Designing a Minibinder Against Holo-[acyl-carrier-protein] Synthase

The target is holo-[acyl-carrier-protein] synthase from Bacillus.

Target sequence: MGIDIQSINEIESSIEKHGLKFLNKIFTSEEIAYCSNKHKPSQHFAARFSAKEAFLKALGTGIGSGFCLKDVVVLNKDSGEPYLTYCNQVNRVVIEKKLKAFVSLSHSLEYSIAQVILEHDLT

Starting binder sequence: SRRRRKRLLEQLLELFGRLSPGRLRRFARRASRRPGYFVEFRERDDGSFSVTVFLQYVARSRAGARRLQIRFLLIMIRIARRILSQ

Modelled complex:
């Protein structure tokens, strides 16, 4: 289980300096489209970044050079509730370890926060 | 509940907005003293930061997961409040 708290200015500065090159490294096109359509896109990008960080730390991949933030994908249900899905090596680990995750997101003017918890998927 | 967890997240964000850079470092240090807690903290000269507090635990049930989420948030809030009271 993990919690990540992030200054929004850090993400905003990276977007200003590098634009889509930075965004495409961290986020899928679906995530970029969702966040870019929001009133304050940087807050939503920062919250997703926090969720990806919290998840990978909770998974225990501190030495995992093969894991990318882009392979942890933050999507929204029709209700607006966030959930996680996975690609590539991250997806393989989630399946092998029989994991499911729950995520909670929020932000202020200055900070984003995400909490991720892992549960055994014993179905 | 999901609503309670979100309110606790927002409370923690509010407390963090009141912490100076030196106090944020103290928050990270205090959190890292708890058994099984890991902390990664990064602070930039412009006052921007990131802090991740985590434990490598997989819940056995949804009810257990929800209880752990709330307990974890309450611990983080308590540490932040104690620092602000100094």
């Amino acid at each position: 289980m993990g919690i990540d708290i992030q200054s929004i200015n850090e993400i905003e500065s990276s977007i200003e300096k590098h634009g889509l090159k930075f965004l495409n490294k961290i986020f899928t096109s679906e995530e970029i489209a969702y966040c870019s359509n929001k009133h304050k896109p940087s807050q939503h990008f920062a919250a997703r970044f926090s969720a990806k960080e919290a998840f990978l730390k909770a998974l225990g991949t501190g030495i995992g050079s093969g894991f990318c933030l882009k392979d942890v994908v933050v999507l929204n249900k029709d209700s607006g509730e966030p959930y996680l899905t996975y690609c590539n090596q991250v997806n393989r680990v989630v399946i092998e370890k029989k994991l499911k995750a729950f995520v909670s997101l929020s932000h202020s003017l200055e900070y984003s926060i995400a909490q991720v918890i892992l549960e055994h998927d014993l179905t | 509940s999901r609503r309670r967890r979100k309110r606790l997240l927002e409370q923690l964000l509010e407390l963090f907005g009141r912490l100076s850079p030196g106090r944020l470092r103290r928050f990270a240090r205090r959190a890292s003293r708890r058994p099984g807690y890991f902390v990664e903290f990064r602070e930039r000269d412009d006052g921007s930061f990131s802090v991740t507090v985590f434990l490598q635990y997989v819940a056995r049930s949804r009810a257990g997961a929800r209880r752990l989420q709330i307990r974890f948030l309450l611990i983080m809030i308590r540490i932040a409040r104690r620092i602000l009271s100094q």

All structures and binding outcomes described here are computed rather than measured.

In the first trial, introducing E10F+L12W is predicted to lower binding sharply. In the binder's first helix, Leu12 rests against target Ile5 and Ile113, while Glu10 only grazes target Ser106. Tryptophan may be too bulky for this nonpolar patch, but the variant cannot be placed reliably, and either mutation could be responsible.

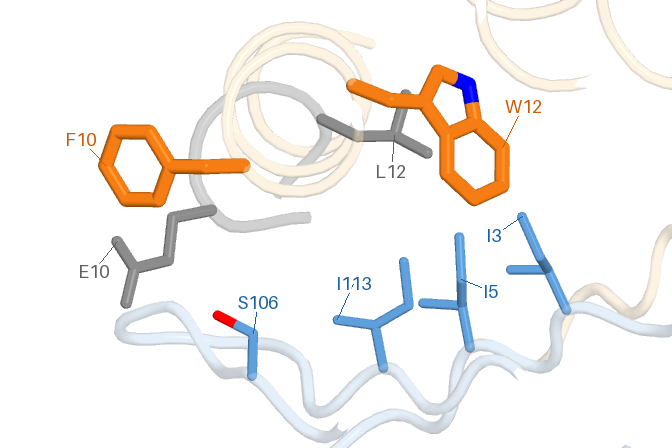
L12W and E10F near target Ile3, Ile5, Ser106 and Ile113, with old side chains gray, new ones orange and target residues blue. These views use one predicted model apiece and draw its polar contacts as dashes; the text counts only contacts that most of the models share.

The prediction for T52V+Q56H is a large loss in affinity. Thr52, on the binder's second strand, hydrogen-bonds to target Asp4, and loop residue Gln56 touches target Gly60. No dependable complex emerges. Valine has threonine's shape without its hydroxyl, so losing that bond is a plausible cause.

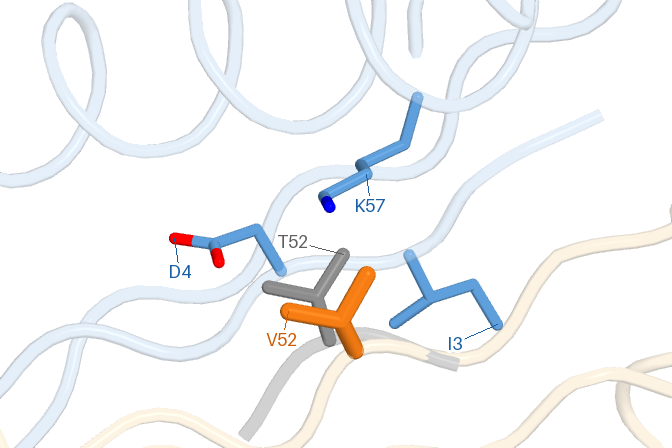
T52V beside target Ile3, Asp4 and Lys57.

In the L13H+A65L variant, the binder's modelled hold is much weaker. Leu13 lies against target Ser106, His107, Tyr111, Ser112 and Ile113, and Ala65, in the third helix, meets target Ile117. The variant's position is uncertain, but polar histidine may suit the first site poorly, or leucine may crowd the second.

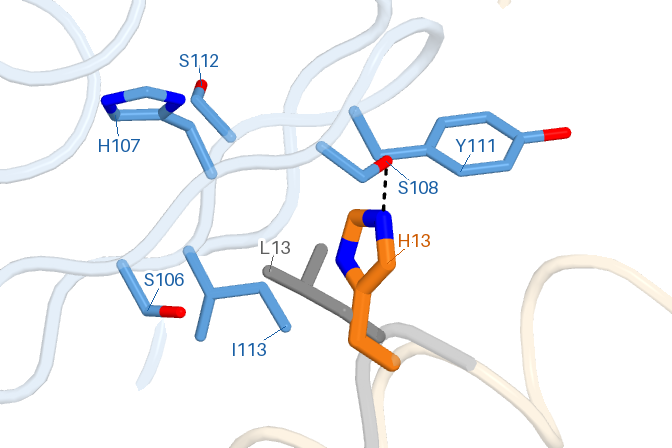
L13H beside target Ser106, His107, Tyr111 and Ile113.

Per the model, S50R+V58G probably lowers affinity greatly. On the second strand, Arg50 forms salt bridges with target Asp4 and Glu53, which serine cannot make. In the following loop, however, glycine gives up Val58's packing against target Leu99, Leu118, Glu119 and His120. The new charge pairs apparently cannot replace that nonpolar contact.

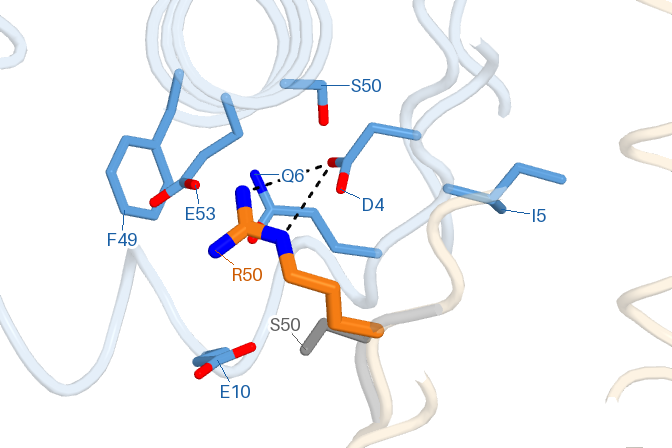
S50R beside target Asp4, Gln6, Phe49 and Glu53.

In the presence of R2Q+F72Y, predicted binding is greatly diminished, with no trustworthy placement. Glutamine lacks the charge with which binder Arg2 pairs with target Glu81. Tyrosine adds a hydroxyl where Phe72, in the third helix, meets nonpolar target Met1 and Ile3. Either change could be costly.

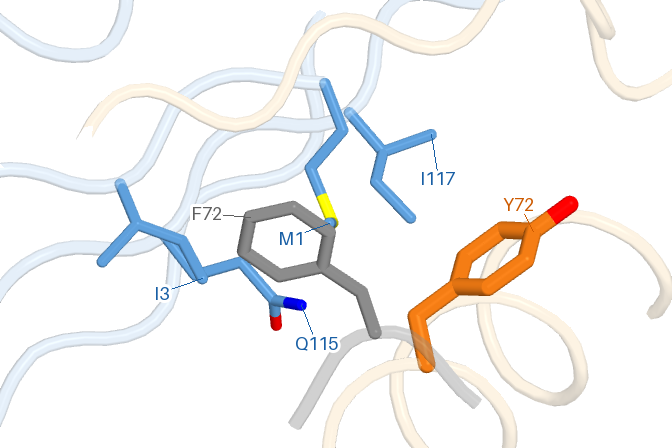
F72Y beside target Met1, Ile3, Gln115 and Ile117.

Following F54Q+A65I, the complex shows severely impaired binding in the model, and its geometry is unresolved. Glutamine removes the second-strand ring that lies against target Lys57. Isoleucine again enlarges binder position 65 beside target Ile117, and its branched shape also suits helices less well than alanine does.

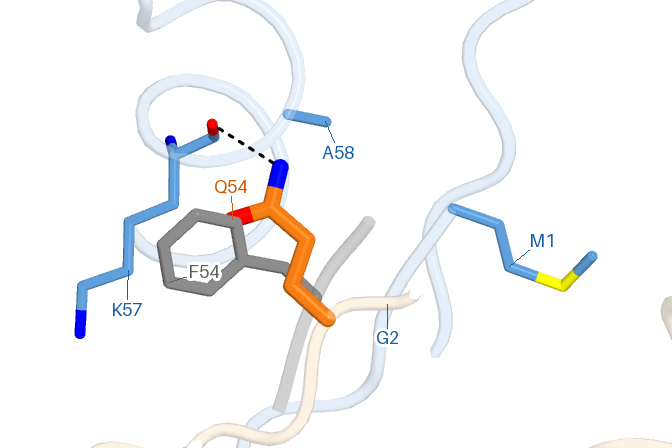
F54Q beside target Met1, Gly2, Lys57 and Ala58.

Introducing V53K+A65M is expected to lower binding steeply, and no clear arrangement is found. Binder Val53 pairs with target Ile3 through the backbone, and lysine favors a strand less than valine does. Even flexible methionine accompanies a loss at position 65, hinting that space there is tight.

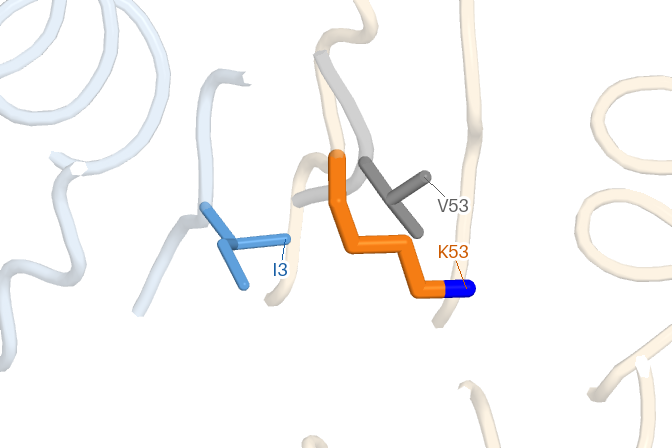
V53K near target Ile3, with the variant laid onto the earlier design's pose.

For E10D+R62Y, the model suggests no real difference in affinity. Binder Asp10 gains a hydrogen bond to target Ser106. In the third helix, Tyr62 removes a positive charge near target Lys100 while keeping the contact with target Phe102 and the backbone bond to Glu119. Arginine thus seems dispensable here, but the mutations are not carried forward.

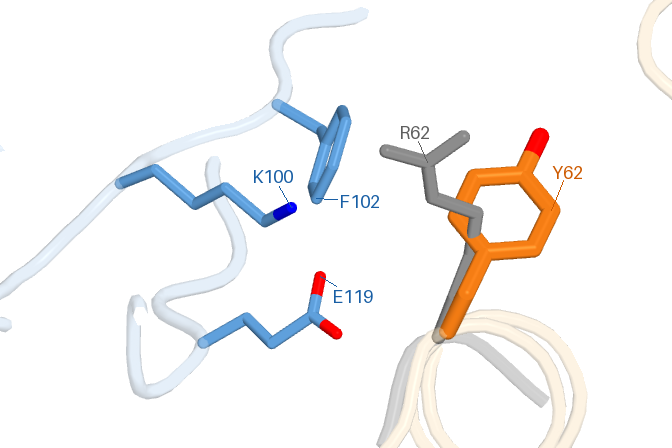
R62Y beside target Lys100, Phe102 and Glu119.

In the R2M+V53T variant, the predicted hold is far weaker. Methionine cannot form binder Arg2's salt bridge to target Glu81, and threonine makes the strand polar opposite target Ile3. Without a credible model of the complex, the cause remains open.

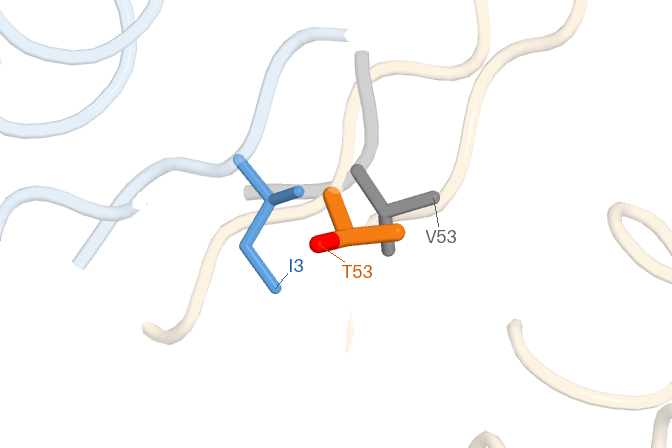
V53T near target Ile3.

According to the model, R2K+S61G probably lowers affinity markedly. Binder Lys2 still touches target Glu81 but forms no salt bridge. Position 61 only brushes target Glu119 before and after, yet nearby binder residues 56 to 58 lose contacts with target Gly60, Met1 and Leu99. Glycine may loosen this loop.

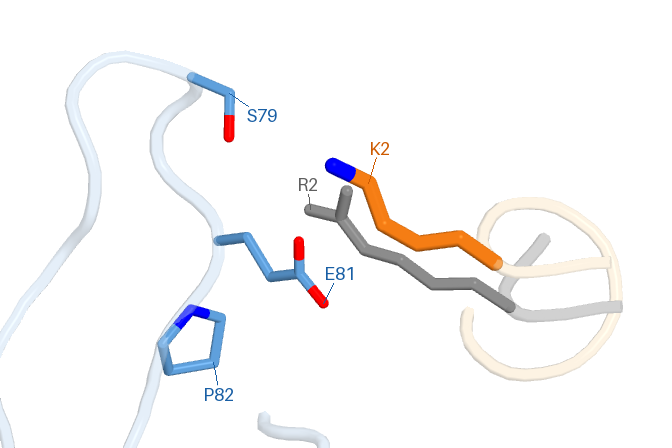
R2K beside target Ser79, Glu81 and Pro82.

With F49L+V53Y, modelled binding appears much diminished. Phe49, on the binder's second strand, lies against target Ile5 and Tyr111 and hydrogen-bonds to Ser7, whereas leucine keeps only a faint contact with Tyr111. Binder Tyr53 retains the backbone bond to target Ile3, so the lost ring is the more evident explanation.

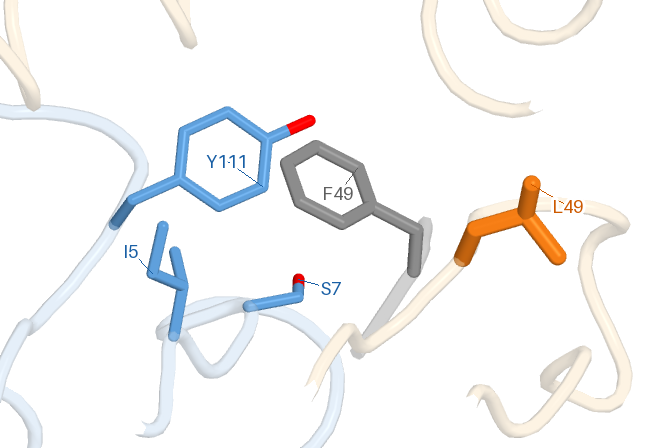
F49L beside target Ile5, Ser7 and Tyr111.

Following S50K+A59W, the complex shows heavily impaired computed binding. Binder Lys50 gains a salt bridge with target Glu53. Trp59 touches target His120 but loses alanine's backbone bonds to Leu118 and His120, suggesting that the large ring displaces the binder's loop.

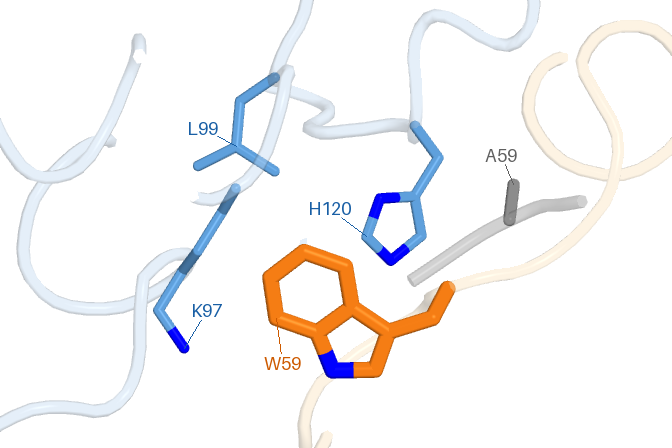
A59W near target Lys97, Leu99 and His120, with the old binder laid onto the new pose.

Introducing V51I+F54Y is predicted to raise binding. On the second strand, Ile51 keeps valine's backbone bond and packing with target Ile5, and Tyr54 still lies against target Lys57. Isoleucine may fill the space better, though the unchanged contacts do not explain the gain. This variant becomes the working design.

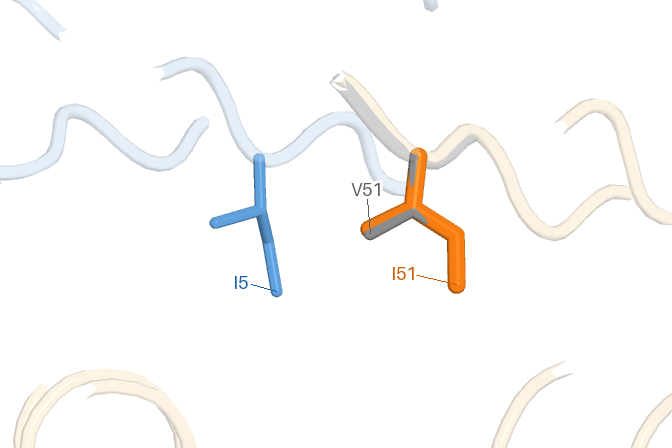
V51I beside target Ile5.

The forecast for R42M+Q69R is a large loss in affinity. Position 42, on the binder's first strand, has no consistent target contact either way. In the third helix, Arg69 gains a salt bridge with target Glu119 and reaches Phe102, but loses glutamine's packing on Gln115. Binder Ile51 and Val58 lose packing on target Ile5 and Leu99, so the binder may have shifted unfavorably.

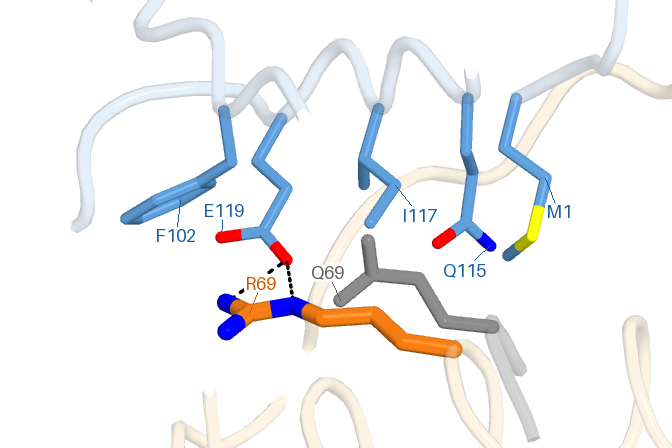
Q69R beside target Phe102, Gln115, Ile117 and Glu119.

In the T52R+V58S variant, the computed hold is far weaker. Binder Arg52 pairs with target Asp4 and Glu53 but sits near the like charge of Lys57. Ser58 keeps only target His120 among valine's partners, and binder Phe49 and Ile51 lose their packing on target Ile5. Again, new salt bridges do not appear to offset lost packing.

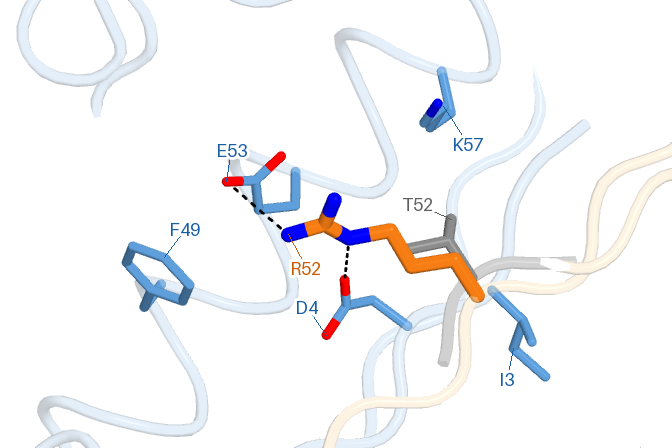
T52R beside target Asp4, Glu53 and Lys57.

Per the model, K6Q+Q69M probably boosts affinity. Gln6, in the first helix, keeps lysine's hydrogen bond to the backbone of target Leu105. Met69 preserves the contacts with target Gln115 and Ile117, and binder Ala59 now touches target Glu119. Methionine may suit nonpolar Ile117 better than glutamine or arginine, although its effect is not isolated. Both mutations join the working design.

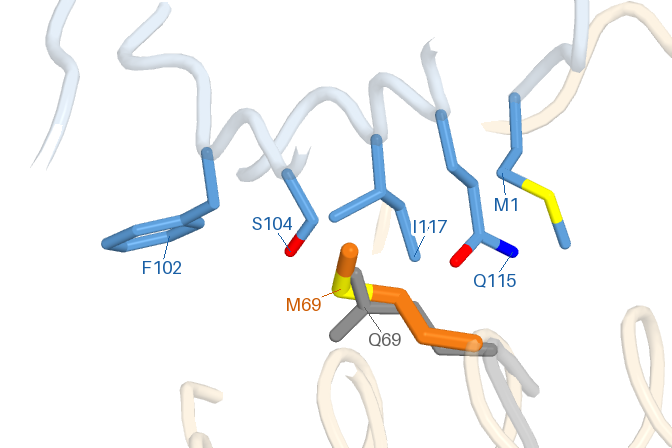
Q69M beside target Phe102, Gln115 and Ile117.

In the presence of R2M+A59M, predicted binding is greatly diminished. Binder Met2 touches target Glu81, as arginine does in the working design. Met59 keeps the backbone bonds to target Leu118 and His120 but packs against Ile117 instead of Glu119, and binder Gln56 loses a hydrogen bond to the backbone of target Lys57. These modest changes do not fully explain the drop.

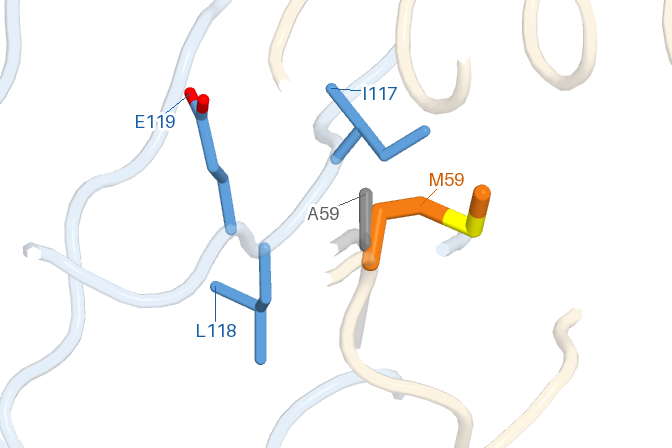
A59M beside target Ile117, Leu118 and Glu119.

Following E40D+Y57V, the complex shows improved binding in the model. On the first strand, the shorter Asp40 retains the salt bridge to target Lys57. In the loop, Val57 settles against target Met1, which tyrosine only skims in the working design, and binder Leu55 also gains packing there. A closer fit around Met1 may account for the gain, and both mutations are kept.

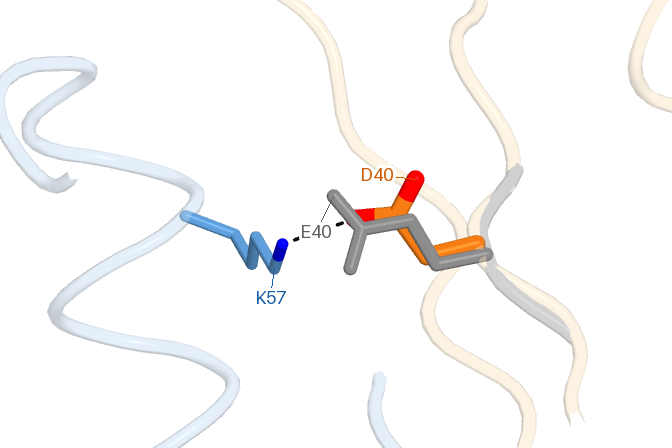
E40D beside target Lys57.

The best design combines K6Q+E40D+V51I+F54Y+Y57V+Q69M. It is predicted to bind far better than the starting design, with a confidently modelled interface.

Final binder sequence: SRRRRQRLLEQLLELFGRLSPGRLRRFARRASRRPGYFVDFRERDDGSFSITVYLQVVARSRAGARRLMIRFLLIMIRIARRILSQ

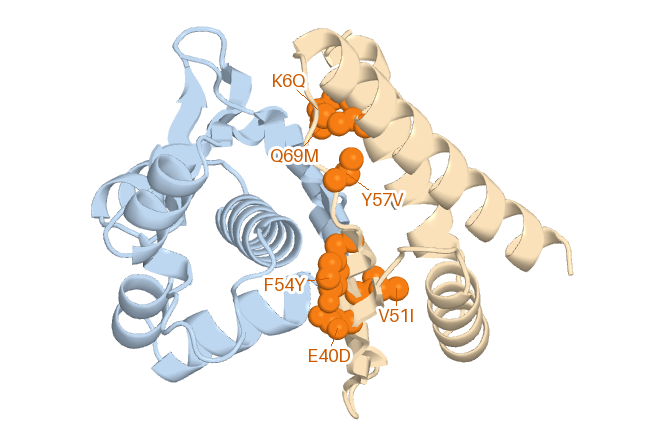
The final complex, with the target pale blue, the binder pale orange and side chains that differ from the start as orange spheres.

The predictions favor a binder whose second strand pairs with target Met1, Ile3, Ile5 and Ser7 through the backbone. Along that strand, they favor phenylalanine at 49, branched nonpolar residues at 51 and 53, threonine at 52 for target Asp4, and an aromatic ring at 54 for target Lys57, which also pairs with an acid at binder position 40. In the loop, they favor valine at 57 and 58, against target Met1 and Leu99, and alanine at 59, where the backbone bonds to target Leu118 and His120.

In the helices, the favored design places Leu9, Leu12 and Leu13 on target Ile113, small Ala65 and nonpolar Met69 on target Ile117, and Phe72 on target Met1 and Ile3. It keeps Arg2 near target Glu81, while position 62 appears more tolerant. Because the mutations come in pairs, each preference is an inference. Overall, the predictions argue against enlarging binder positions 59 and 65, shrinking 49 or 58, putting polar groups into nonpolar contacts, and trading close packing for extra salt bridges.